Scientist: The target is the DUF4351 domain-containing protein from Acetomicrobium.

Target sequence: MPSLAEKLIKQGEKRGEEKGKIEGKQELLIKFLRRKFNITPKDEKTIRSVTDESKLDAAAEAVLDAKSKDEVLKVLG

Starting minibinder sequence: SEREEDERRARRLHRFLVEAMELDPGQEAEVRRGIREIVEAARRKGRSAKRYLKDHLFVFLRVAGRGTFEDLLDVLRQLARRV

Predicted starting complex, target first:
């Protein structure tokens, strides 16, 4: 069976999954922001409204160093 | 320089993973080595490690959120192999 790591890497490289890829990134950001900062449902709706993949990628990078949810939400905004 | 940027990316990723997965000192060292192997593999091929340390951040977020330490090591080994 392929490992979880192998599946995740291959999924990130797959062509033609653009909508699911965006939604996957939104949900992962919500998961880590919720865990790290206790964000509100309104914040979650804001994140789900972002479809610009470059903003979602920048937000993921910001999560690595952010000291508040506002630092990440600002990148999305 | 690109080399300095890759070192910064490596340190940032390592810090995040240690904190997110609550790694013990032995696990911290193994992860640091795994990230270093990606950087060194890219350097040997004349490439930046950016594609693997920055552009794959969601792979790391997913494994940090739902995976085990062994899953993380597997991700690191496979990314190093793919450089």
């Amino acid at each position: 069976m392929p490992s979880l790591a192998e599946k995740l890497i291959k999924q990130g490289e797959k062509r033609g999954e653009e909508k699911g890829k965006i939604e996957g990134k939104q949900e992962l950001l919500i998961k880590f922001l919720r865990r790290k900062f206790n964000i509100t449902p309104k914040d979650e709706k804001t994140i789900r409204s972002v479809t610009d993949e470059s903003k979602l990628d920048a937000a993921a990078e910001a999560v690595l160093d952010a000291k508040s949810k506002d630092e990440v939400l600002k990148v999305l905004g | 320089s690109e080399r300095e940027e890759d070192e910064r990316r490596a340190r940032r990723l390592h810090r995040f993973l240690v904190e997110a997965m609550e790694l013990d000192p032995g696990q911290e060292a193994e992860v640091r080595r795994g990230i270093r192997e990606i950087v060194e593999a890219a350097r040997r091929k004349g490439r930046s490690a950016k594609r693997y340390l920055k552009d794959h951040l969601f792979v790391f977020l997913r494994v940090a959120g739902r995976g085990t330490f062994e899953d993380l090591l597997d991700v690191l080994r496979q990314l190093a192999r793919r450089v």

All structures and binding effects here are computational predictions, with no experimental measurement behind them.

What does F16L do? The binder's F16, in helix 1, rests against the target's F32 and L64.

Colleague: The calculation strongly disfavors it, and gives the mutant no reliable placement on the target. Leucine is still hydrophobic, so the likely loss is the broad, flat ring that spans those two side chains.

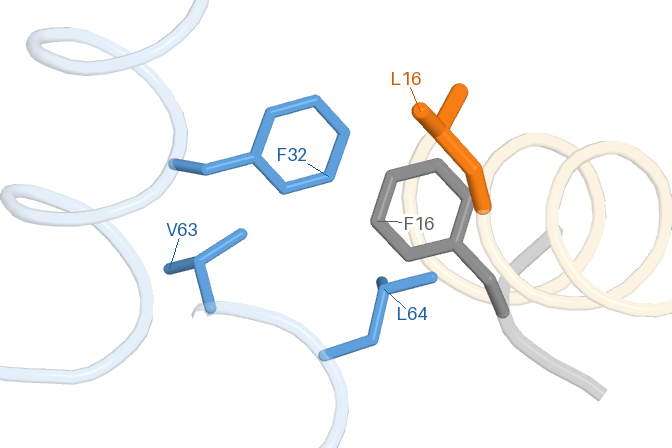
F16L is shown with target residues F32, V63 and L64, with the old side chain gray, the new one orange and the target's residues blue. The close-ups each come from a single predicted structure, whose polar contacts are dashed; the text follows the consensus of the predictions, so the two can differ.

Scientist: And F16D, which puts a charge beside the same target pair?

Colleague: That is also heavily disfavored, with no dependable bound arrangement. Aspartate gives up the ring, and shielding its charge from water against nonpolar side chains is probably costly.

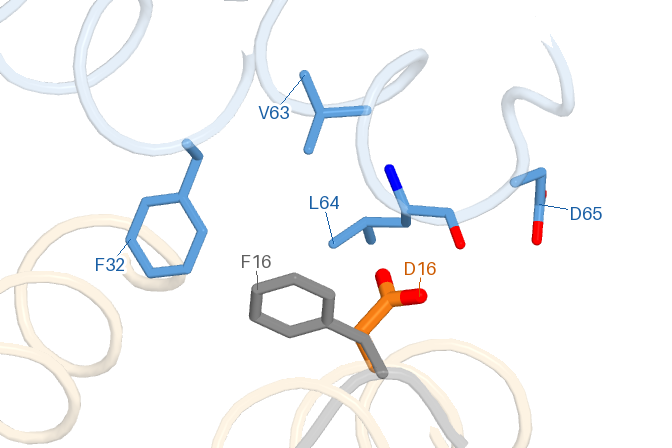
F16D is overlaid on the parent's pose, near target residues F32, V63, L64 and D65.

Scientist: In binder helix 4, Q78 hydrogen-bonds to the target's S3 and lies against its E6 and I9. How does Q78Y fare?

Colleague: It comes out about level, so the parent sequence stays. Tyrosine keeps the E6 and I9 contacts without the hydrogen bond. The binder's D74 also lets go of target S3 and A5, and its R82 leaves target I9. Those contacts may be dispensable, or the ring may compensate.

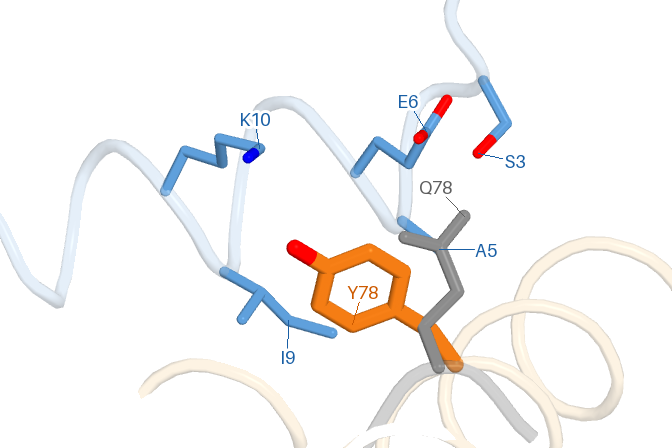
Q78Y is shown with target residues S3, A5, E6, I9 and K10.

Scientist: F58, in binder helix 3, sits among the target's K25, L28, L29, L56 and A60. What happens with F58N?

Colleague: It is disfavored by a wide margin, and no trustworthy complex emerges. Those residues form a largely hydrophobic pocket, which a small polar amide would presumably fill poorly.

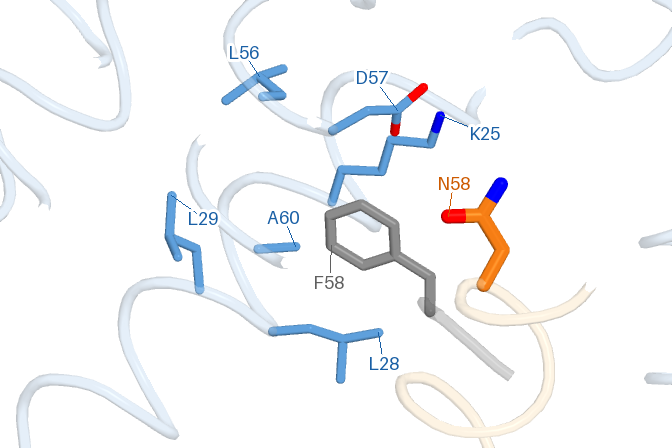
F58N is shown with target residues K25, L28, L29, L56, D57 and A60.

Scientist: On the same helix, A64 touches the target's F32. What about A64M?

Colleague: The calculation goes strongly against it and leaves the binding position uncertain. There may be too little room here for a side chain as long as methionine, even though it is nonpolar.

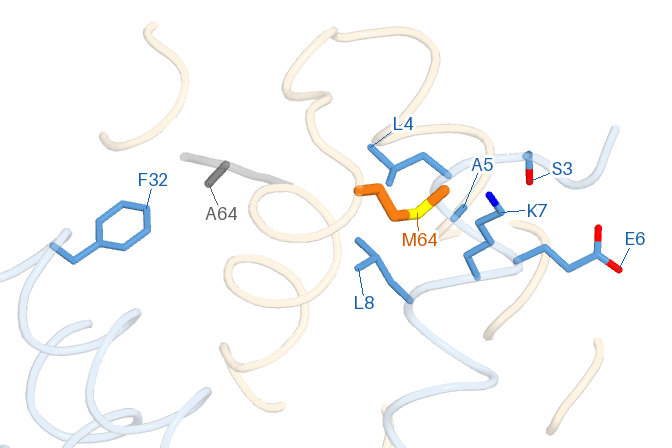
A64M is overlaid on the parent's pose, with target residues including L4, A5, L8 and F32.

Scientist: Back at binder F58, in the pocket around target L28 and L29, what does F58Y give?

Colleague: A strongly disfavored mutant that cannot be placed with confidence. Tyrosine adds only a hydroxyl, which suggests that the pocket lacks either the space or a hydrogen-bond partner for it.

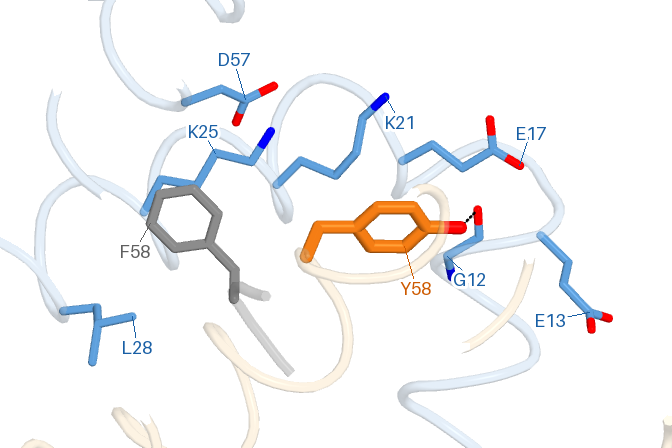
F58Y is shown with target residues including K21, K25, L28 and D57.

Scientist: Suppose that pocket receives leucine, with F58L.

Colleague: This too is sharply disfavored, and the predicted complex is unreliable. Hydrophobicity alone seems insufficient, perhaps because leucine cannot reach as far as phenylalanine.

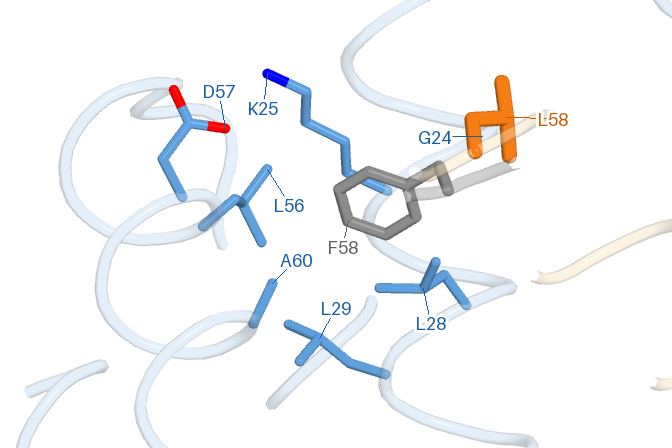
F58L is shown with target residues including K25, L28, L29, L56 and A60.

Scientist: How does F58I compare with the parent's phenylalanine in that pocket?

Colleague: The calculation disfavors it greatly, again without a convincing placement. Isoleucine branches close to the backbone and probably cannot reproduce the shape of a flat ring.

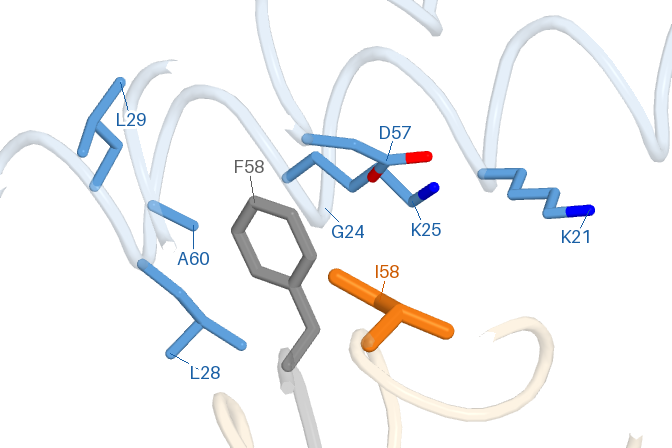
F58I is shown with target residues including K25, L28, L29, D57 and A60.

Scientist: R12, in binder helix 1, lies along the target's E61, L64 and D65 and forms a salt bridge with E61. What is the effect of R12F?

Colleague: It is strongly disfavored, and its contacts are too uncertain to describe. Arginine offers a nonpolar stem to L64 and a positive tip to the acidic residues. Phenylalanine offers only nonpolar surface, a plausible mismatch for this patch.

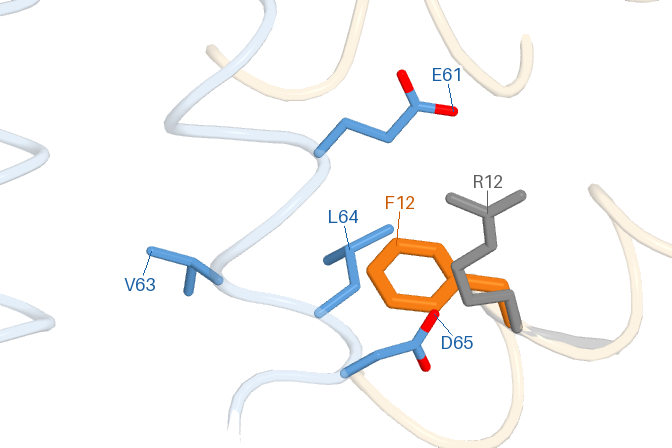
R12F is overlaid on the parent's pose, near target residues E61, V63, L64 and D65.

Scientist: R82, in binder helix 4, touches the target's I9 and pairs with its E13. What about R82M?

Colleague: The calculation has no real preference, and the parent sequence is kept. Methionine retains I9 but cannot form the salt bridge. Elsewhere, binder R12 stops packing against target E61 and L64, and binder R15 loses its bridge to target D65. The charge at position 82 appears to matter little.

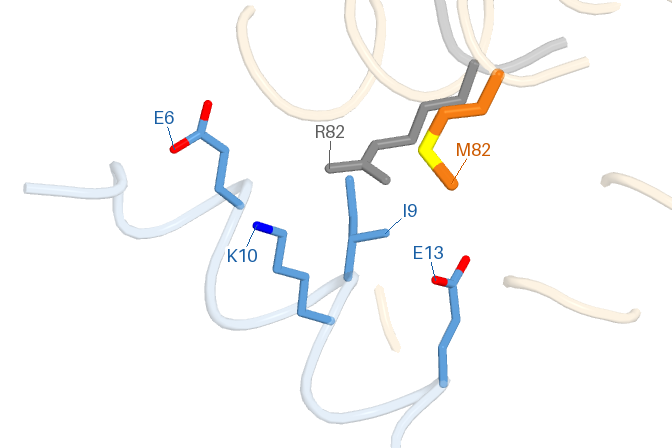
R82M is shown with target residues E6, I9, K10 and E13.

Scientist: What does F58S do, where the binder's ring meets the target's cluster of leucines?

Colleague: It is heavily disfavored, with no credible docked arrangement. Serine would leave most of the pocket empty. Together, the replacements here point to a need for phenylalanine's particular size, shape and nonpolar character.

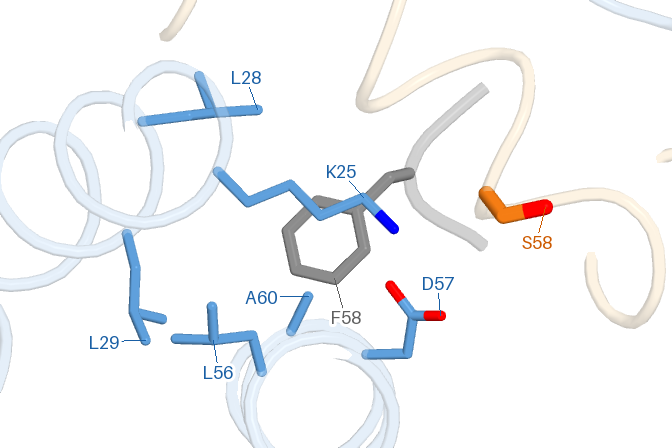
F58S is shown with target residues K25, L28, L29, L56, D57 and A60.

Scientist: R66, in binder helix 3, only grazes the target's K31. How does R66D come out?

Colleague: It is strongly favored and becomes the parent sequence. D66 forms a salt bridge with K31, so the likely gain is an attraction where two positive charges were neighbors. Contacts also shift around target E61: binder R9 gains a bridge to it, binder K54 loses one, and binder R12 no longer packs against it or target L64.

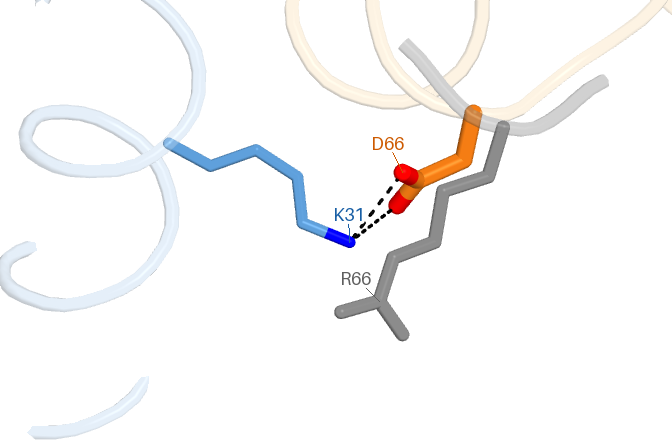
R66D is shown with target residue K31.

Scientist: With D66 in place, binder F16 still meets target F32 and L64. What happens with F16S?

Colleague: Against the new parent sequence, it is greatly disfavored. Serine touches L64 and hydrogen-bonds to target K36, which also pairs with binder E19, but the F32 contact is gone. Binder R62 also comes near the similarly charged target K31. As with leucine and aspartate, the missing ring is the likely problem, and new polar contacts do not seem to make up for it.

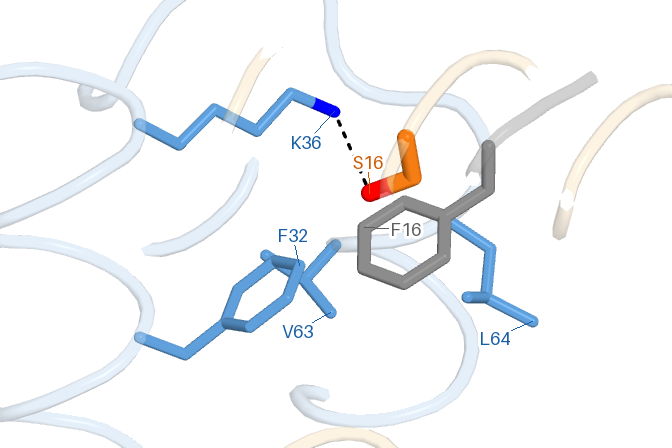
F16S is shown with target residues F32, K36, V63 and L64.

Scientist: L57, in binder helix 3, leans on the target's A60, E61 and L64. And L57H?

Colleague: The calculation disfavors it. Histidine keeps those neighbors and adds a hydrogen bond to the A60 backbone, while binder R12 and V63 pick up target L64 and L8, respectively. However, binder F58 loses target L29 and L56, and R12 loses its bridge to E61. The more polar ring may unsettle the way F58 sits in its pocket.

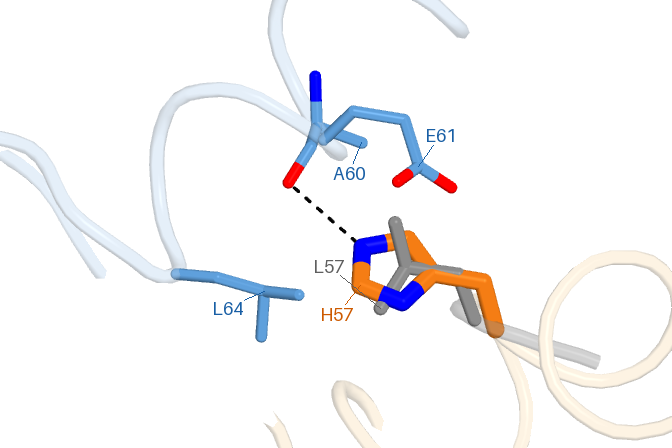
L57H is shown with target residues A60, E61 and L64.

Scientist: G65, on that same helix, makes a backbone hydrogen bond to the target's R35. What does G65L do?

Colleague: This mutant is favored, so the parent sequence now carries G65L/R66D. Leucine keeps the backbone bond and settles against target K31 and R35. Their long side chains have nonpolar stems that glycine cannot cover. That added packing probably outweighs binder K54 losing touch with target E61 and binder R62 approaching the positive K31.

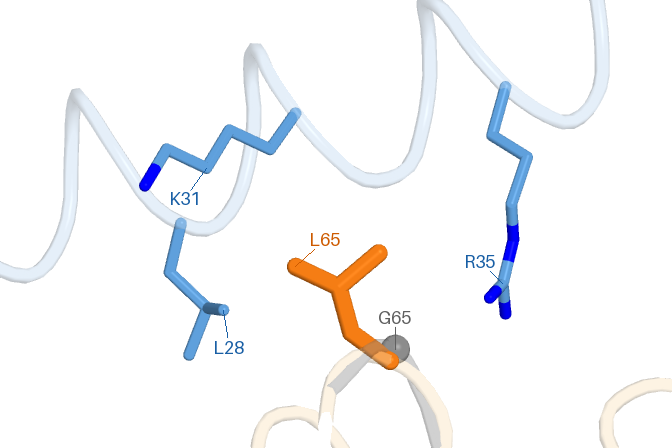
G65L is shown with target residues L28, K31 and R35.

Scientist: Binder Q78 still bonds to target S3 and touches E6 and I9. How about Q78L?

Colleague: It is neither favored nor disfavored, and is not carried forward. Leucine contacts target A5, E6 and I9 without the S3 bond. Binder D74 loses S3 and A5, while binder R62 moves away from target K31. As with tyrosine, packing may be an even trade for the polar contacts.

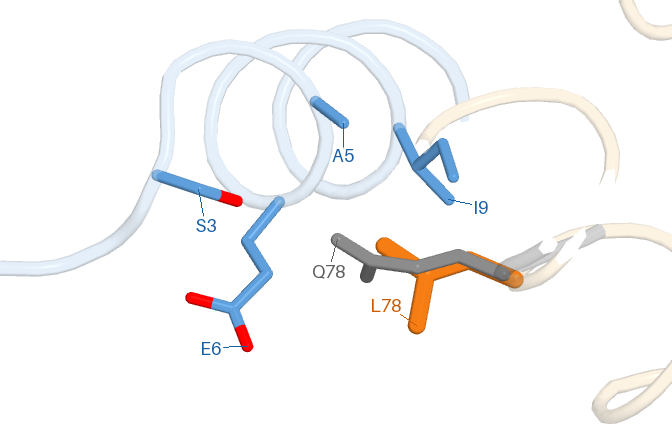
Q78L is shown with target residues S3, A5, E6 and I9.

Scientist: In this parent sequence, L61 of binder helix 3 contacts the target's A60. What comes of L61Y?

Colleague: It is disfavored by a large margin. Yet tyrosine reaches target F32, A60, V63 and L64 and hydrogen-bonds to the A60 backbone. Binder F16 loses target V63, and the backbone bond to target R35 passes from binder L65 to A20. Crowding is possible, but the contacts do not clearly explain so large a drop.

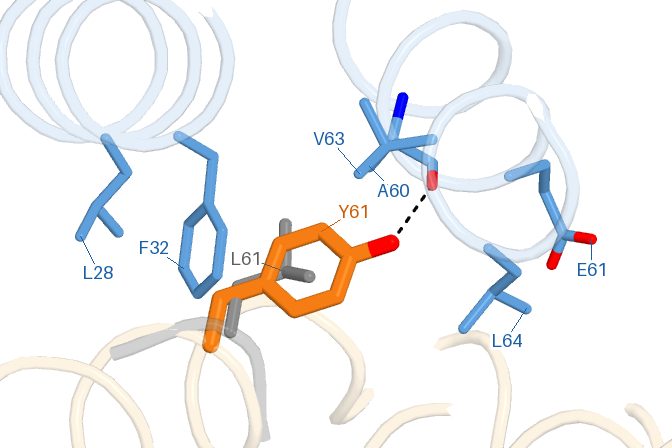
L61Y is shown with target residues L28, F32, A60, E61, V63 and L64.

Scientist: L13, in binder helix 1, just brushes the target's L64. What about L13V?

Colleague: The calculation favors it, and it joins the parent sequence. Valine has equally little contact with L64. Binder R12 regains packing against target E61, binder R62 moves off target K31, and binder A20 takes over the backbone bond to target R35 from L65. The smaller side chain might let helix 1 sit differently, though its own contacts do not account for the gain.

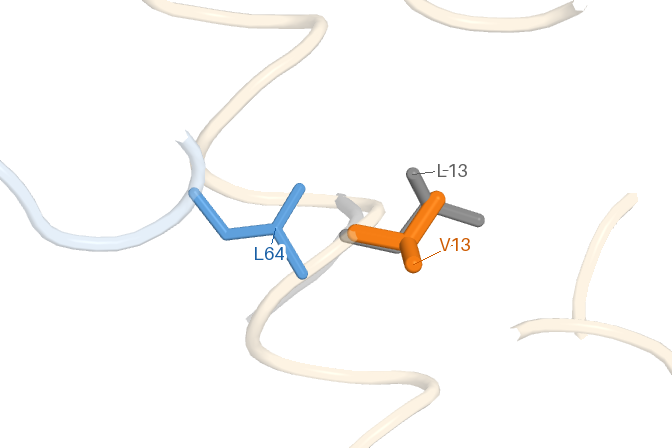
L13V is shown with target residue L64.

Scientist: Which design ranks highest overall?

Colleague: L13V/G65L/R66D, which is strongly favored over the start and has a confidently predicted interface.

Its sequence is: SEREEDERRARRVHRFLVEAMELDPGQEAEVRRGIREIVEAARRKGRSAKRYLKDHLFVFLRVALDGTFEDLLDVLRQLARRV

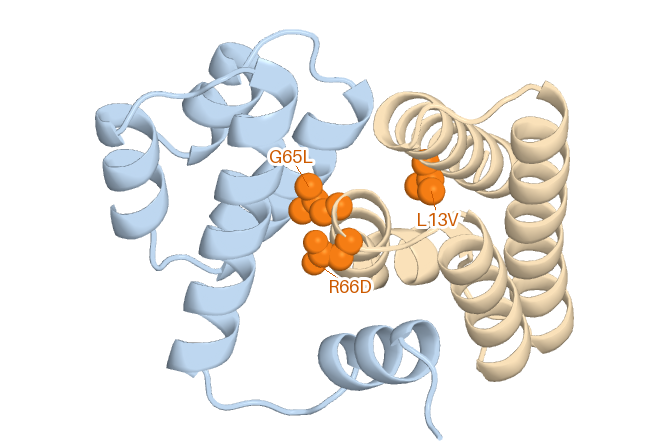
The whole final complex is shown with the target pale blue, the binder pale orange and the side chains of L13V/G65L/R66D as orange spheres.

Scientist: So what does this target want from a binder?

Colleague: The predictions favor a closely fitted hydrophobic center. That means phenylalanine at binder position 58, in the pocket lined by target L28, L29, L56 and A60, and another at 16, against target F32 and L64. Around them, they prefer leucine at binder positions 57 and 61 and a small alanine at 64.

Beside that center, they favor matching charges, with binder R12 at the target's E61 and D65, and binder D66 opposite its K31. Leucine at binder position 65 covers the stems of target K31 and R35, and valine at 13 seems to help indirectly. Binder positions 78 and 82 are more forgiving, at least toward the replacements tried, which all keep contact with target I9.

The predictions argue against replacing either phenylalanine, even with a close relative, against enlarging 61 or 64, and against histidine at 57 or phenylalanine at 12. Extra hydrogen bonds do not improve predicted binding in the mutants that also disturb the central packing.